# Reshaping a minibinder against an Oenococcus oeni thioesterase domain protein

The starting design is an 82-residue minibinder with three helices, all touching its target, a thioesterase domain-containing protein from Oenococcus oeni.

Starting design: SSLTINLRYRLRMAVDFFKNNGDKSEEEKKEVKELIARSRKVLEEAKEALKKSSSETDKEMEEYLKILEDYLDELEEALEKQ

Target: MNNELAFFLYVTNYIEVESKLLFMNVYDALKIRFVKIDKDQTILEIPITDAILQPAGIIHGGINAFMAEAAASIAAKENVSEDKTVLGLSVNTNQIRPVSLKTGNALQAVAIPEHRGRTTQVWSVKTYVDGIGKATTVSTVTLYIKDK

Predicted structure:
């Protein structure tokens, strides 16, 4: 690694760390990564760690629902103008396969559109361990669109 | 680009958090001003270092620096509107 690349990495990390000290939010706290965000698809990723497990050692169902709502909300916002806000109306999550520390390293939530209307949007969200294999949950998320 | 999407959205969330959360005391405004000042100084040093570089990664580094600069500009604008 040359000195210029090392210094560049220091600069970006410095600004991010200093910003987090003042503006930490739930995405920072859960270490969620924004893998892909566009009008037709959103992919979020959360590390599989003790912090998201319920006492029986599998990912808490609420985390799965959170990831679905988050992915859908972000995707819906990409489909509206800046003068609009997006509000979650409902999240329906079916827990299909349990996920533990042994299952993999990260859980991805992949949102795809079902309906993109003027006042409502509906998104389908599936979760996958390490981005491969069979979905571990399937969710439907309904969002309401209003003026800011 | 896709390489920088995580950085862009994390910083956008930080700006939104600042805009939307809590009354801003003069102490808090001072802390944000100091963050901006320190960050701009470090950013300028990185820009100068990049001018000396002939690395094939220069384009990606330029994009990262632009994202950081845009973030600082947005944060400063939000601070002035408080």
């Amino acid at each position: 690694m040359n000195n210029e690349l090392a210094f560049f990495l220091y600069v970006t990390n410095y600004i991010e760390v200093e910003s987090k000290l003042l503006f930490m939010n739930v995405y920072d706290a859960l270490k969620i990564r924004f893998v892909k965000i566009d009008k037709d698809q959103t992919i979020l990723e959360i590390p599989i760690t003790d912090a998201i497990l319920q006492p029986a050692g599998i990912i808490h169902g609420g985390i799965n629902a959170f990831m679905a709502e988050a992915a859908a909300s972000i995707a819906a916002k990409e489909n509206v103008s800046e003068d609009k806000t997006v509000l979650g109306l409902s999240v329906n999550t079916n827990q299909i396969r349990p996920v533990s520390l042994k299952t993999g390293n990260a859980l991805q939530a992949v949102a795809i559109p079902e309906h993109r209307g003027r006042t409502t949007q509906v998104w389908s969200v599936k979760t996958y361990v390490d981005g491969i294999g069979k979905a571990t949950t399937v969710s439907t998320v309904t969002l309401y669109i209003k003026d800011k | 680009s896709s390489l920088t999407i995580n950085l862009r959205y994390r910083l956008r969330m930080a700006v939104d958090f600042f805009k939307n959360n809590g009354d801003k005391s003069e102490e808090e405004k001072k802390e944000v001003k100091e963050l901006i000042a320190r960050s701009r100084k470090v950013l300028e040093e990185a820009k100068e270092a990049l001018k000396k570089s002939s690395s094939e990664t220069d384009k990606e580094m330029e994009e990262y620096l632009k994202i950081l600069e845009d973030y600082l500009d947005e944060l400063e604008e939000a601070l002035e509107k408080q």

Binder helix 1 reaches the target's Phe23 loop and Phe34 strand, while helices 2 and 3 lie along the target's helical stretch from Phe7 to Ser19. All structures and binding outcomes here are predictions, with no affinity measurements behind them.

Each mutant is compared with the working design, the best so far. Changes always refer to binder residues.

## M61Q

How does M61Q rate for binding? Neutral, by prediction. On helix 3, glutamine trades methionine's contact with target Leu5 for a hydrogen bond to target Glu4, still touching target Phe8. The exchange seems even, and Met61 stays.

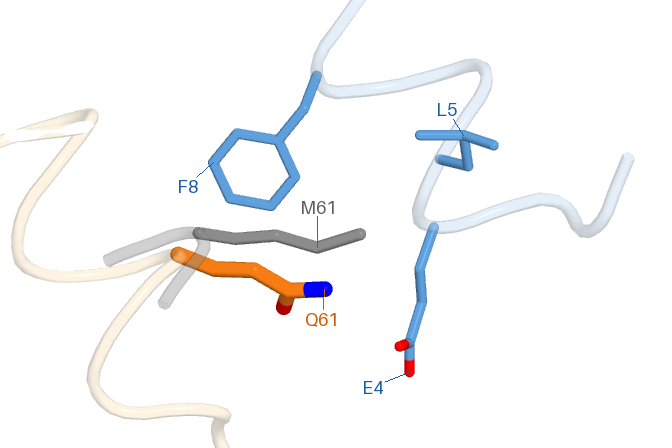
M61Q beside target Glu4, Leu5 and Phe8, with the old side chain gray, the new one orange and target residues blue. Here and below, any dashes link polar atoms that lie close in one sampled model; the description keeps to bonds found in a majority of the models.

## R10Y, F17Y, V32I and M61A

Does this mutant gain or lose affinity? It is predicted to lose heavily. The changes span all three helices, and the complex cannot be modelled reliably, so contacts offer no explanation. None is kept.

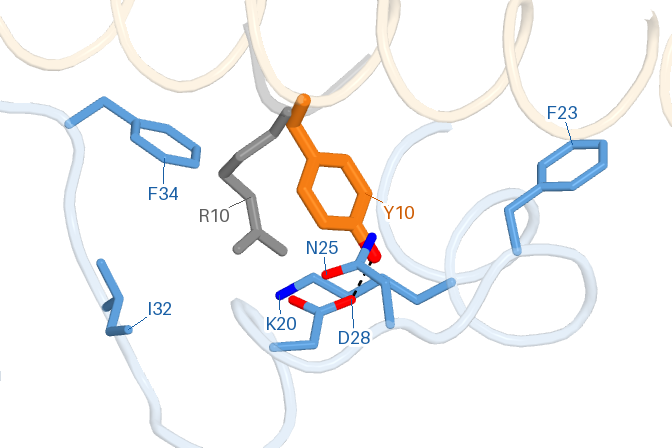
R10Y near target Phe23, Asp28 and Phe34.

## R10Y

Does R10Y alone bind more or less avidly than the working design? Less avidly, as modelled. On helix 1, tyrosine rests against target Lys20 and Asp28, giving up arginine's salt bridge to Asp28 and contact with target Phe34. Those losses apparently outweigh relieving the repulsion from Lys20, and Arg10 stays.

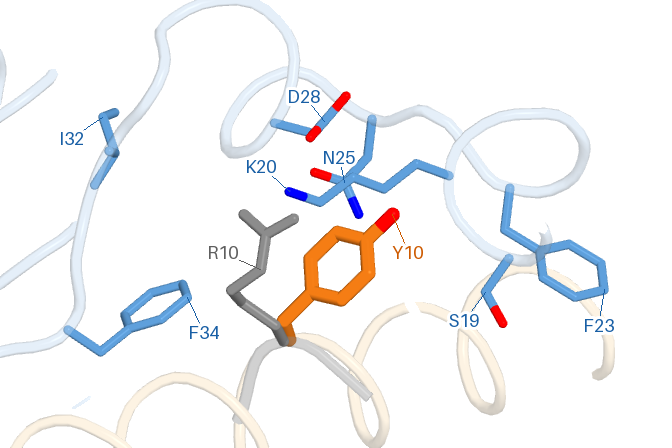
R10Y near target Lys20, Asp28 and Phe34.

## F18M

What does F18M do for binding? The prediction is harm. Both helix 1 side chains touch target Phe23, but a flat ring probably fits it better than a flexible chain. Phe18 stays.

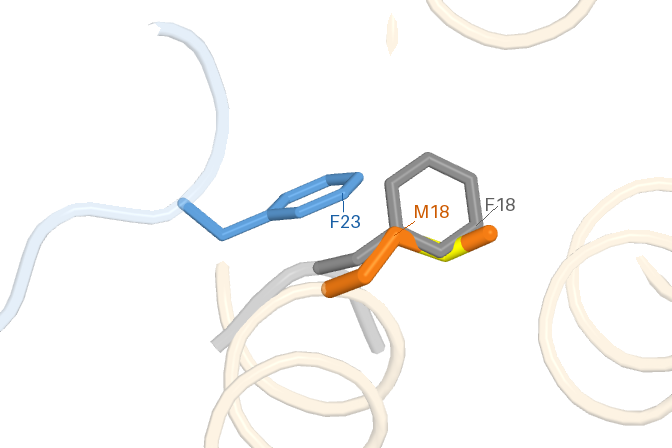
F18M beside target Phe23.

## A14R

Is affinity gained or lost with A14R? Gained, by prediction. Alanine on helix 1 touches only target Phe23. Arginine keeps that contact, forms salt bridges with target Glu16 and Asp28, and hydrogen-bonds to target Ser19 and the Glu16 backbone. Its reach and charge seem to suit this acidic patch, and it joins the working design.

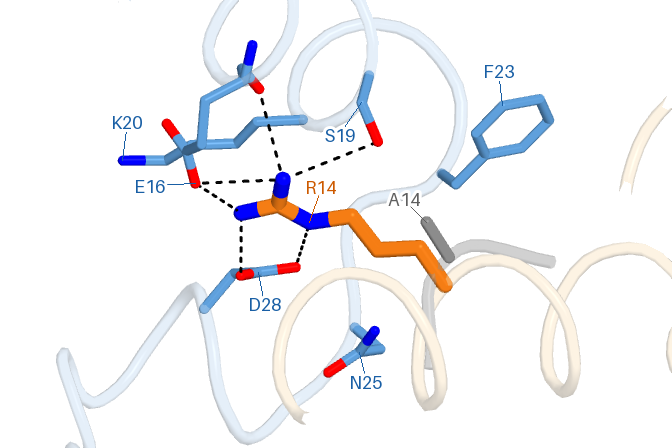
A14R among target Glu16, Ser19, Phe23 and Asp28.

## L75E

Does L75E bind more or less avidly? Less avidly, as computed. Glutamate on helix 3 still meets target Phe23, but a carboxylate is probably a poorer partner than leucine for that nonpolar ring. Leu75 stays.

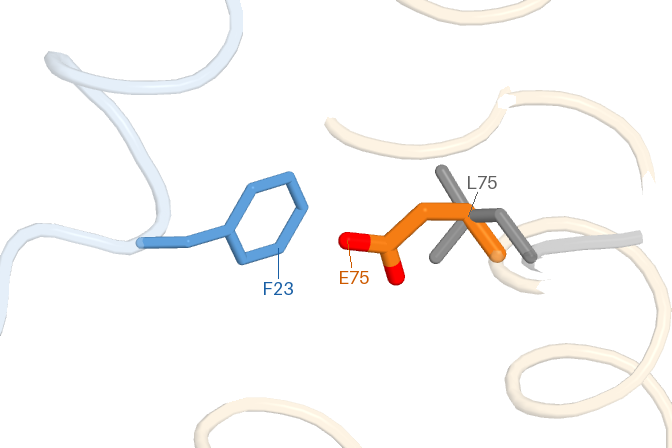
L75E beside target Phe23.

## R14E

How does R14E rate? Harmful, by prediction. Glutamate keeps the hydrogen bond to target Ser19 but loses the salt bridges and brings negative charge near target Asp28. This supports a role for positive charge here, so Arg14 remains.

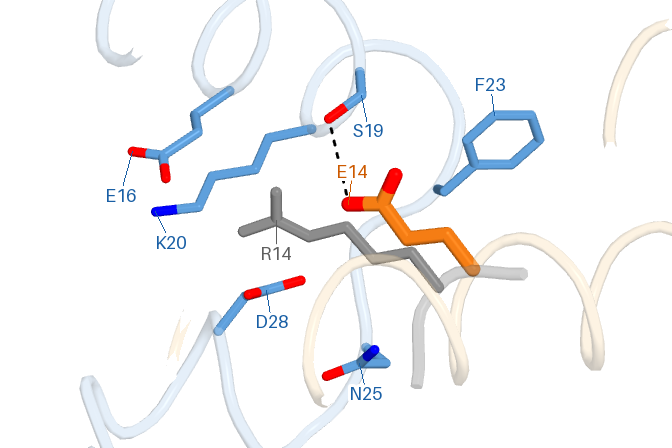
R14E near target Glu16, Ser19 and Asp28.

## R10S and L35F

Does this pair gain or lose affinity? It is expected to gain. Serine gives up Arg10's salt bridges and only grazes target Phe34. On helix 2, phenylalanine extends leucine's contact with target Glu18 and Leu22 to Ile15 and Ser19. Broader coverage may help, though neither change is tested alone. Both carry forward.

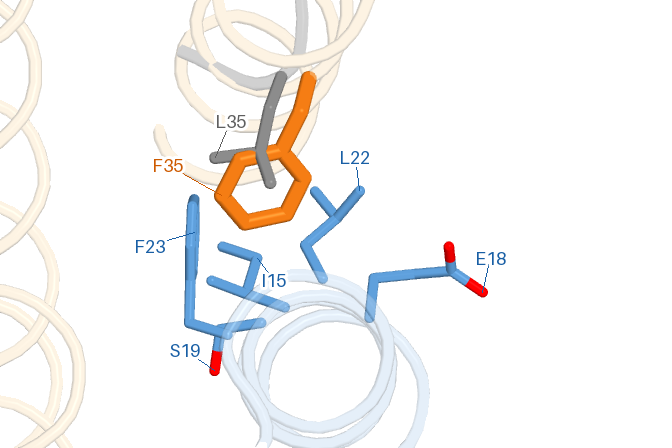
L35F against target Ile15, Glu18, Ser19 and Leu22.

## E45Y

Is binding more or less avid with E45Y? About equally avid, as modelled. On helix 2, tyrosine touches target Phe7 just as glutamate does, and the ring brings no evident benefit. Glu45 stays.

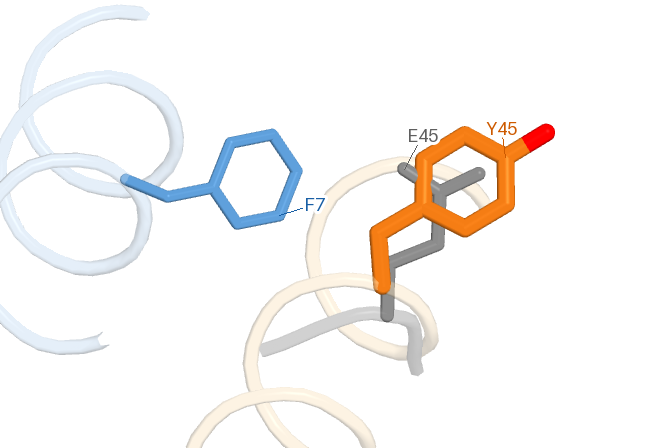
E45Y beside target Phe7.

## S10Y, V42L, Y64H and L65Y

How do these changes rate together? They are predicted to harm binding. Binder Tyr10 hydrogen-bonds to the backbone of target Ile32, and Leu42 on helix 2 reaches target Tyr10. On helix 3, His64 hydrogen-bonds to target Thr12 and Tyr65 meets target Phe8. These added contacts do not explain the decline, and the set is dropped.

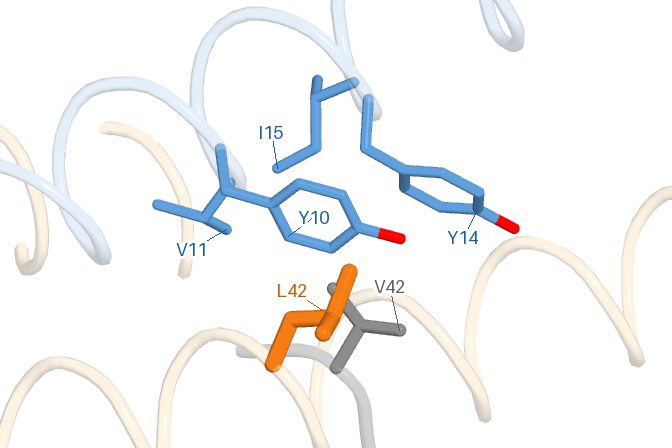
V42L near target Tyr10, Val11 and Tyr14.

## L75Y

Does L75Y gain or lose affinity? The predicted loss is large. Tyrosine abandons leucine's contact with target Phe23 and merely brushes target Leu22. Far away, binder Tyr9 and Arg12 lose their bonds to target Glu78, suggesting that the bulkier ring shifts the whole binder. Leu75 stays.

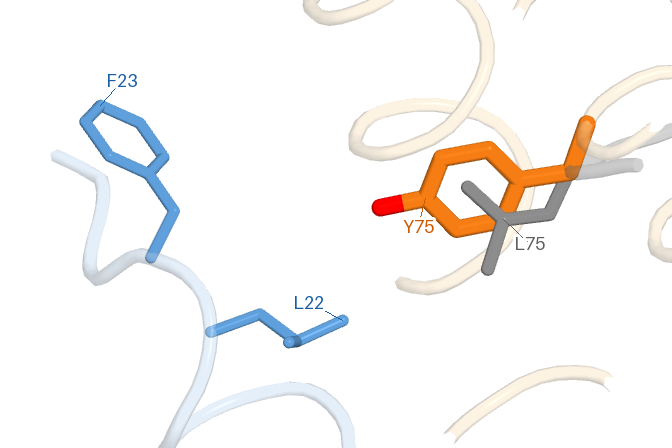
L75Y near target Leu22 and Phe23.

## V42L

Does V42L alone bind more or less avidly? More avidly, by prediction. Leucine keeps valine's contacts with target Val11 and Tyr14 and adds target Tyr10, probably filling this hydrophobic patch better. It is kept, and the earlier combination's decline likely comes from its companions.

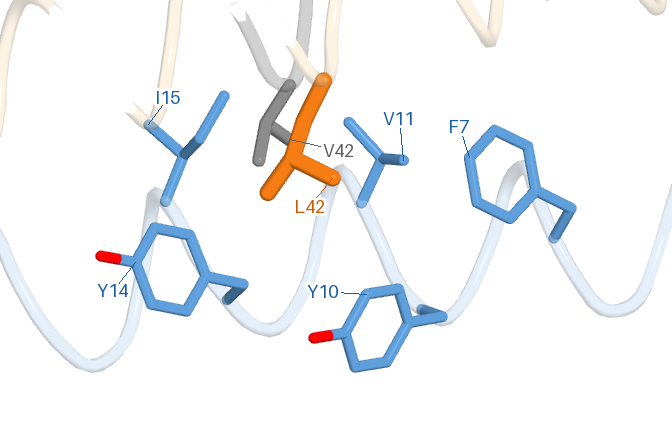
V42L against target Tyr10, Val11 and Tyr14.

## S10W and Y64G

How does this pair rate? Very harmful, as computed. Tryptophan spreads over target Tyr27, Asp28 and Phe34, while glycine strips away most of Tyr64's contact with target Phe8 and Thr12. Glycine may also destabilize helix 3, but the effects cannot be separated. Neither is kept.

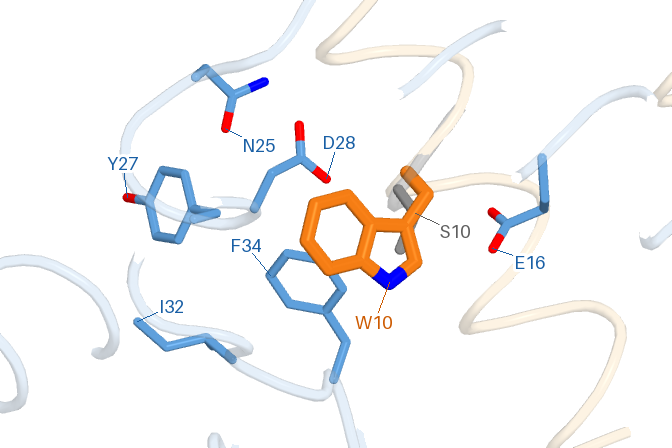
S10W near target Tyr27, Asp28 and Phe34.

## F35Y and L43E

Is affinity gained or lost with this pair? Neither; predicted affinity is about unchanged. Tyr35 keeps phenylalanine's contacts and adds a hydrogen bond to the backbone of target Ile15, while Glu43 on helix 2 loses leucine's contact with Ile15. The effects may cancel, and the working design stands.

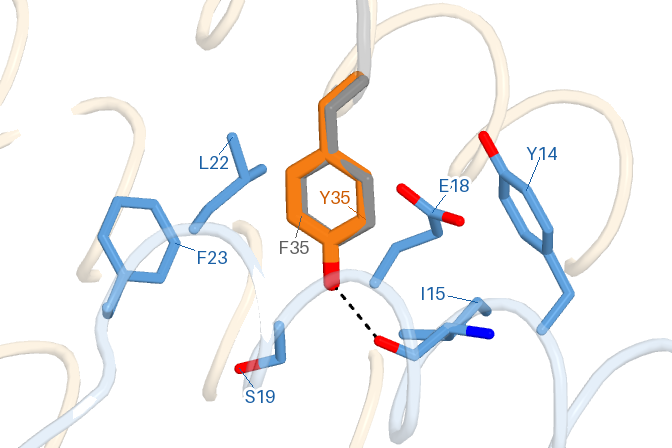
F35Y beside target Tyr14, Ile15 and Leu22.

## S10H, R38S, L43A and S53E

Does this mutant bind more or less avidly? Less avidly, as modelled. His10 hydrogen-bonds to target Asp28 and the Ile32 backbone. However, Ser38 on helix 2 loses arginine's hydrogen bonds to target Tyr10 and Tyr14, Ala43 leaves target Ile15, and Glu53 in a loop approaches the like-charged target Glu4. Any could contribute, and all are dropped.

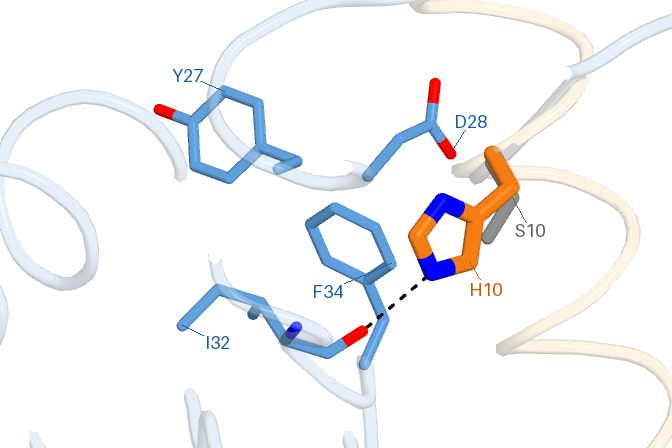
S10H near target Asp28, Ile32 and Phe34.

## R12K

How does R12K rate? Neutral, by prediction. Lysine on helix 1 fails to keep arginine's salt bridge with target Glu78, which suggests that this bridge contributes little. Arg12 stays.

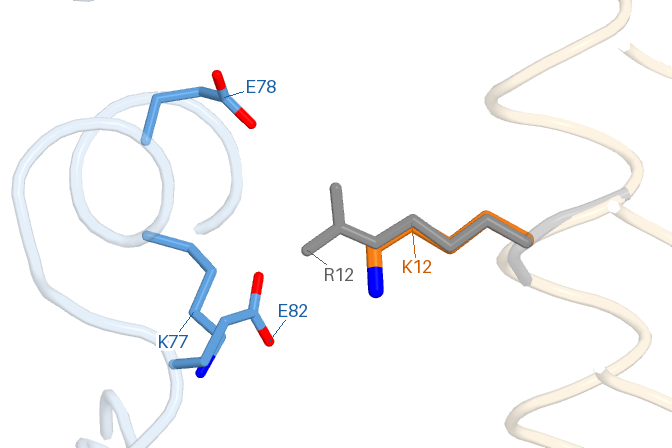
R12K near target Lys77 and Glu78.

## L43E

Does L43E alone gain or lose affinity? It is expected to lose. Glutamate makes no lasting contact where leucine touches target Ile15, and nearby hydrophobic contacts also slip. This hints that Tyr35 compensates in the earlier pair. Leu43 stays.

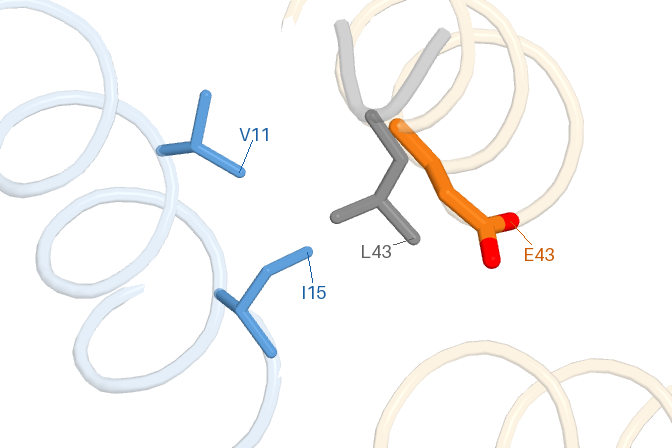
L43E near target Val11 and Ile15.

## L7K, E28L, A49M and M61Q

Does this mutant bind more or less avidly? More avidly, as computed. Lys7 on helix 1 turns a glancing contact with target Glu16 into a salt bridge. On helix 2, Met49 reaches target Asn3, Glu4 and Phe7, which alanine scarcely meets, while Leu28 only skims target Leu22 and Phe23. Gln61, neutral earlier, still touches target Phe8. Lys7 and Met49 are plausible contributors, though neither is isolated. All are kept.

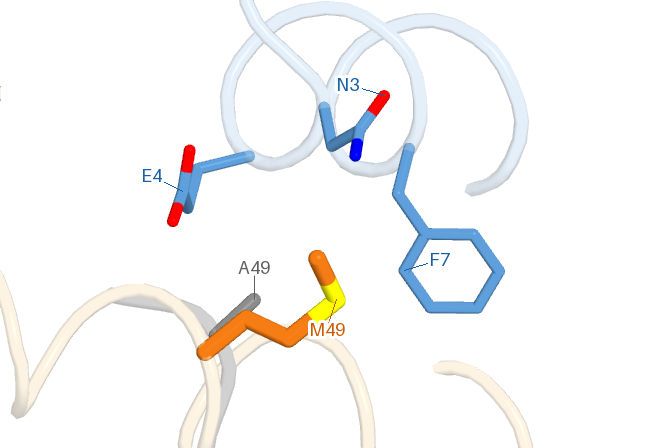
A49M beside target Asn3, Glu4 and Phe7.

## The resulting design

The best design carries L7K, R10S, A14R, E28L, L35F, V42L, A49M and M61Q. It is predicted to bind far better than the start, with a confidently modelled interface.

Final design: SSLTINKRYSLRMRVDFFKNNGDKSEELKKEVKEFIARSRKLLEEAKEMLKKSSSETDKEQEEYLKILEDYLDELEEALEKQ

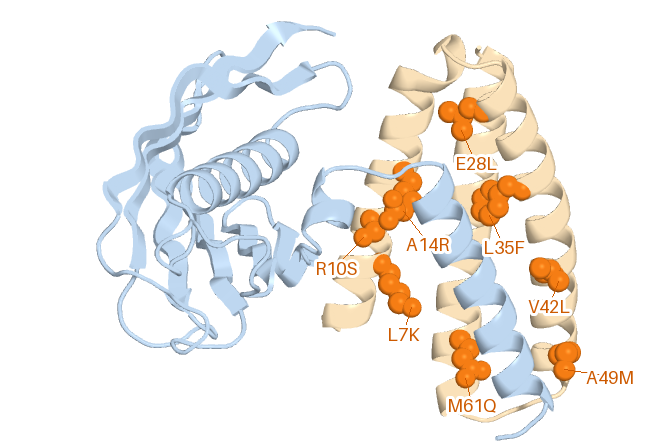
The final complex, with the target pale blue, the binder pale orange and side chains that differ from the start as orange spheres.

## What this target wants

The predictions favor hydrophobic coverage along the target's helix: binder Leu42 against target Tyr10, Val11 and Tyr14, with Leu43 and an aromatic residue at binder position 35 against target Ile15. Binder Tyr64, Leu68 and Tyr71 line the same helix, though none is tested alone.

Around target Phe23, they favor binder Phe18 and Leu75. The acidic patch of target Glu16 and Asp28 suits binder Arg14, perhaps helped by Lys7. Binder Asn6, Tyr9 and Met13 hold target Phe34 but remain untested, while positions 12, 45 and 61 tolerate the alternatives tried.

The predictions disfavor glutamate at binder positions 14 and 75 or on its own at 43, methionine at 18, and especially tyrosine at 75. Every mutant with a ring at binder position 10 also fares worse, though most carry other changes, so extra contacts alone do not ensure better predicted binding.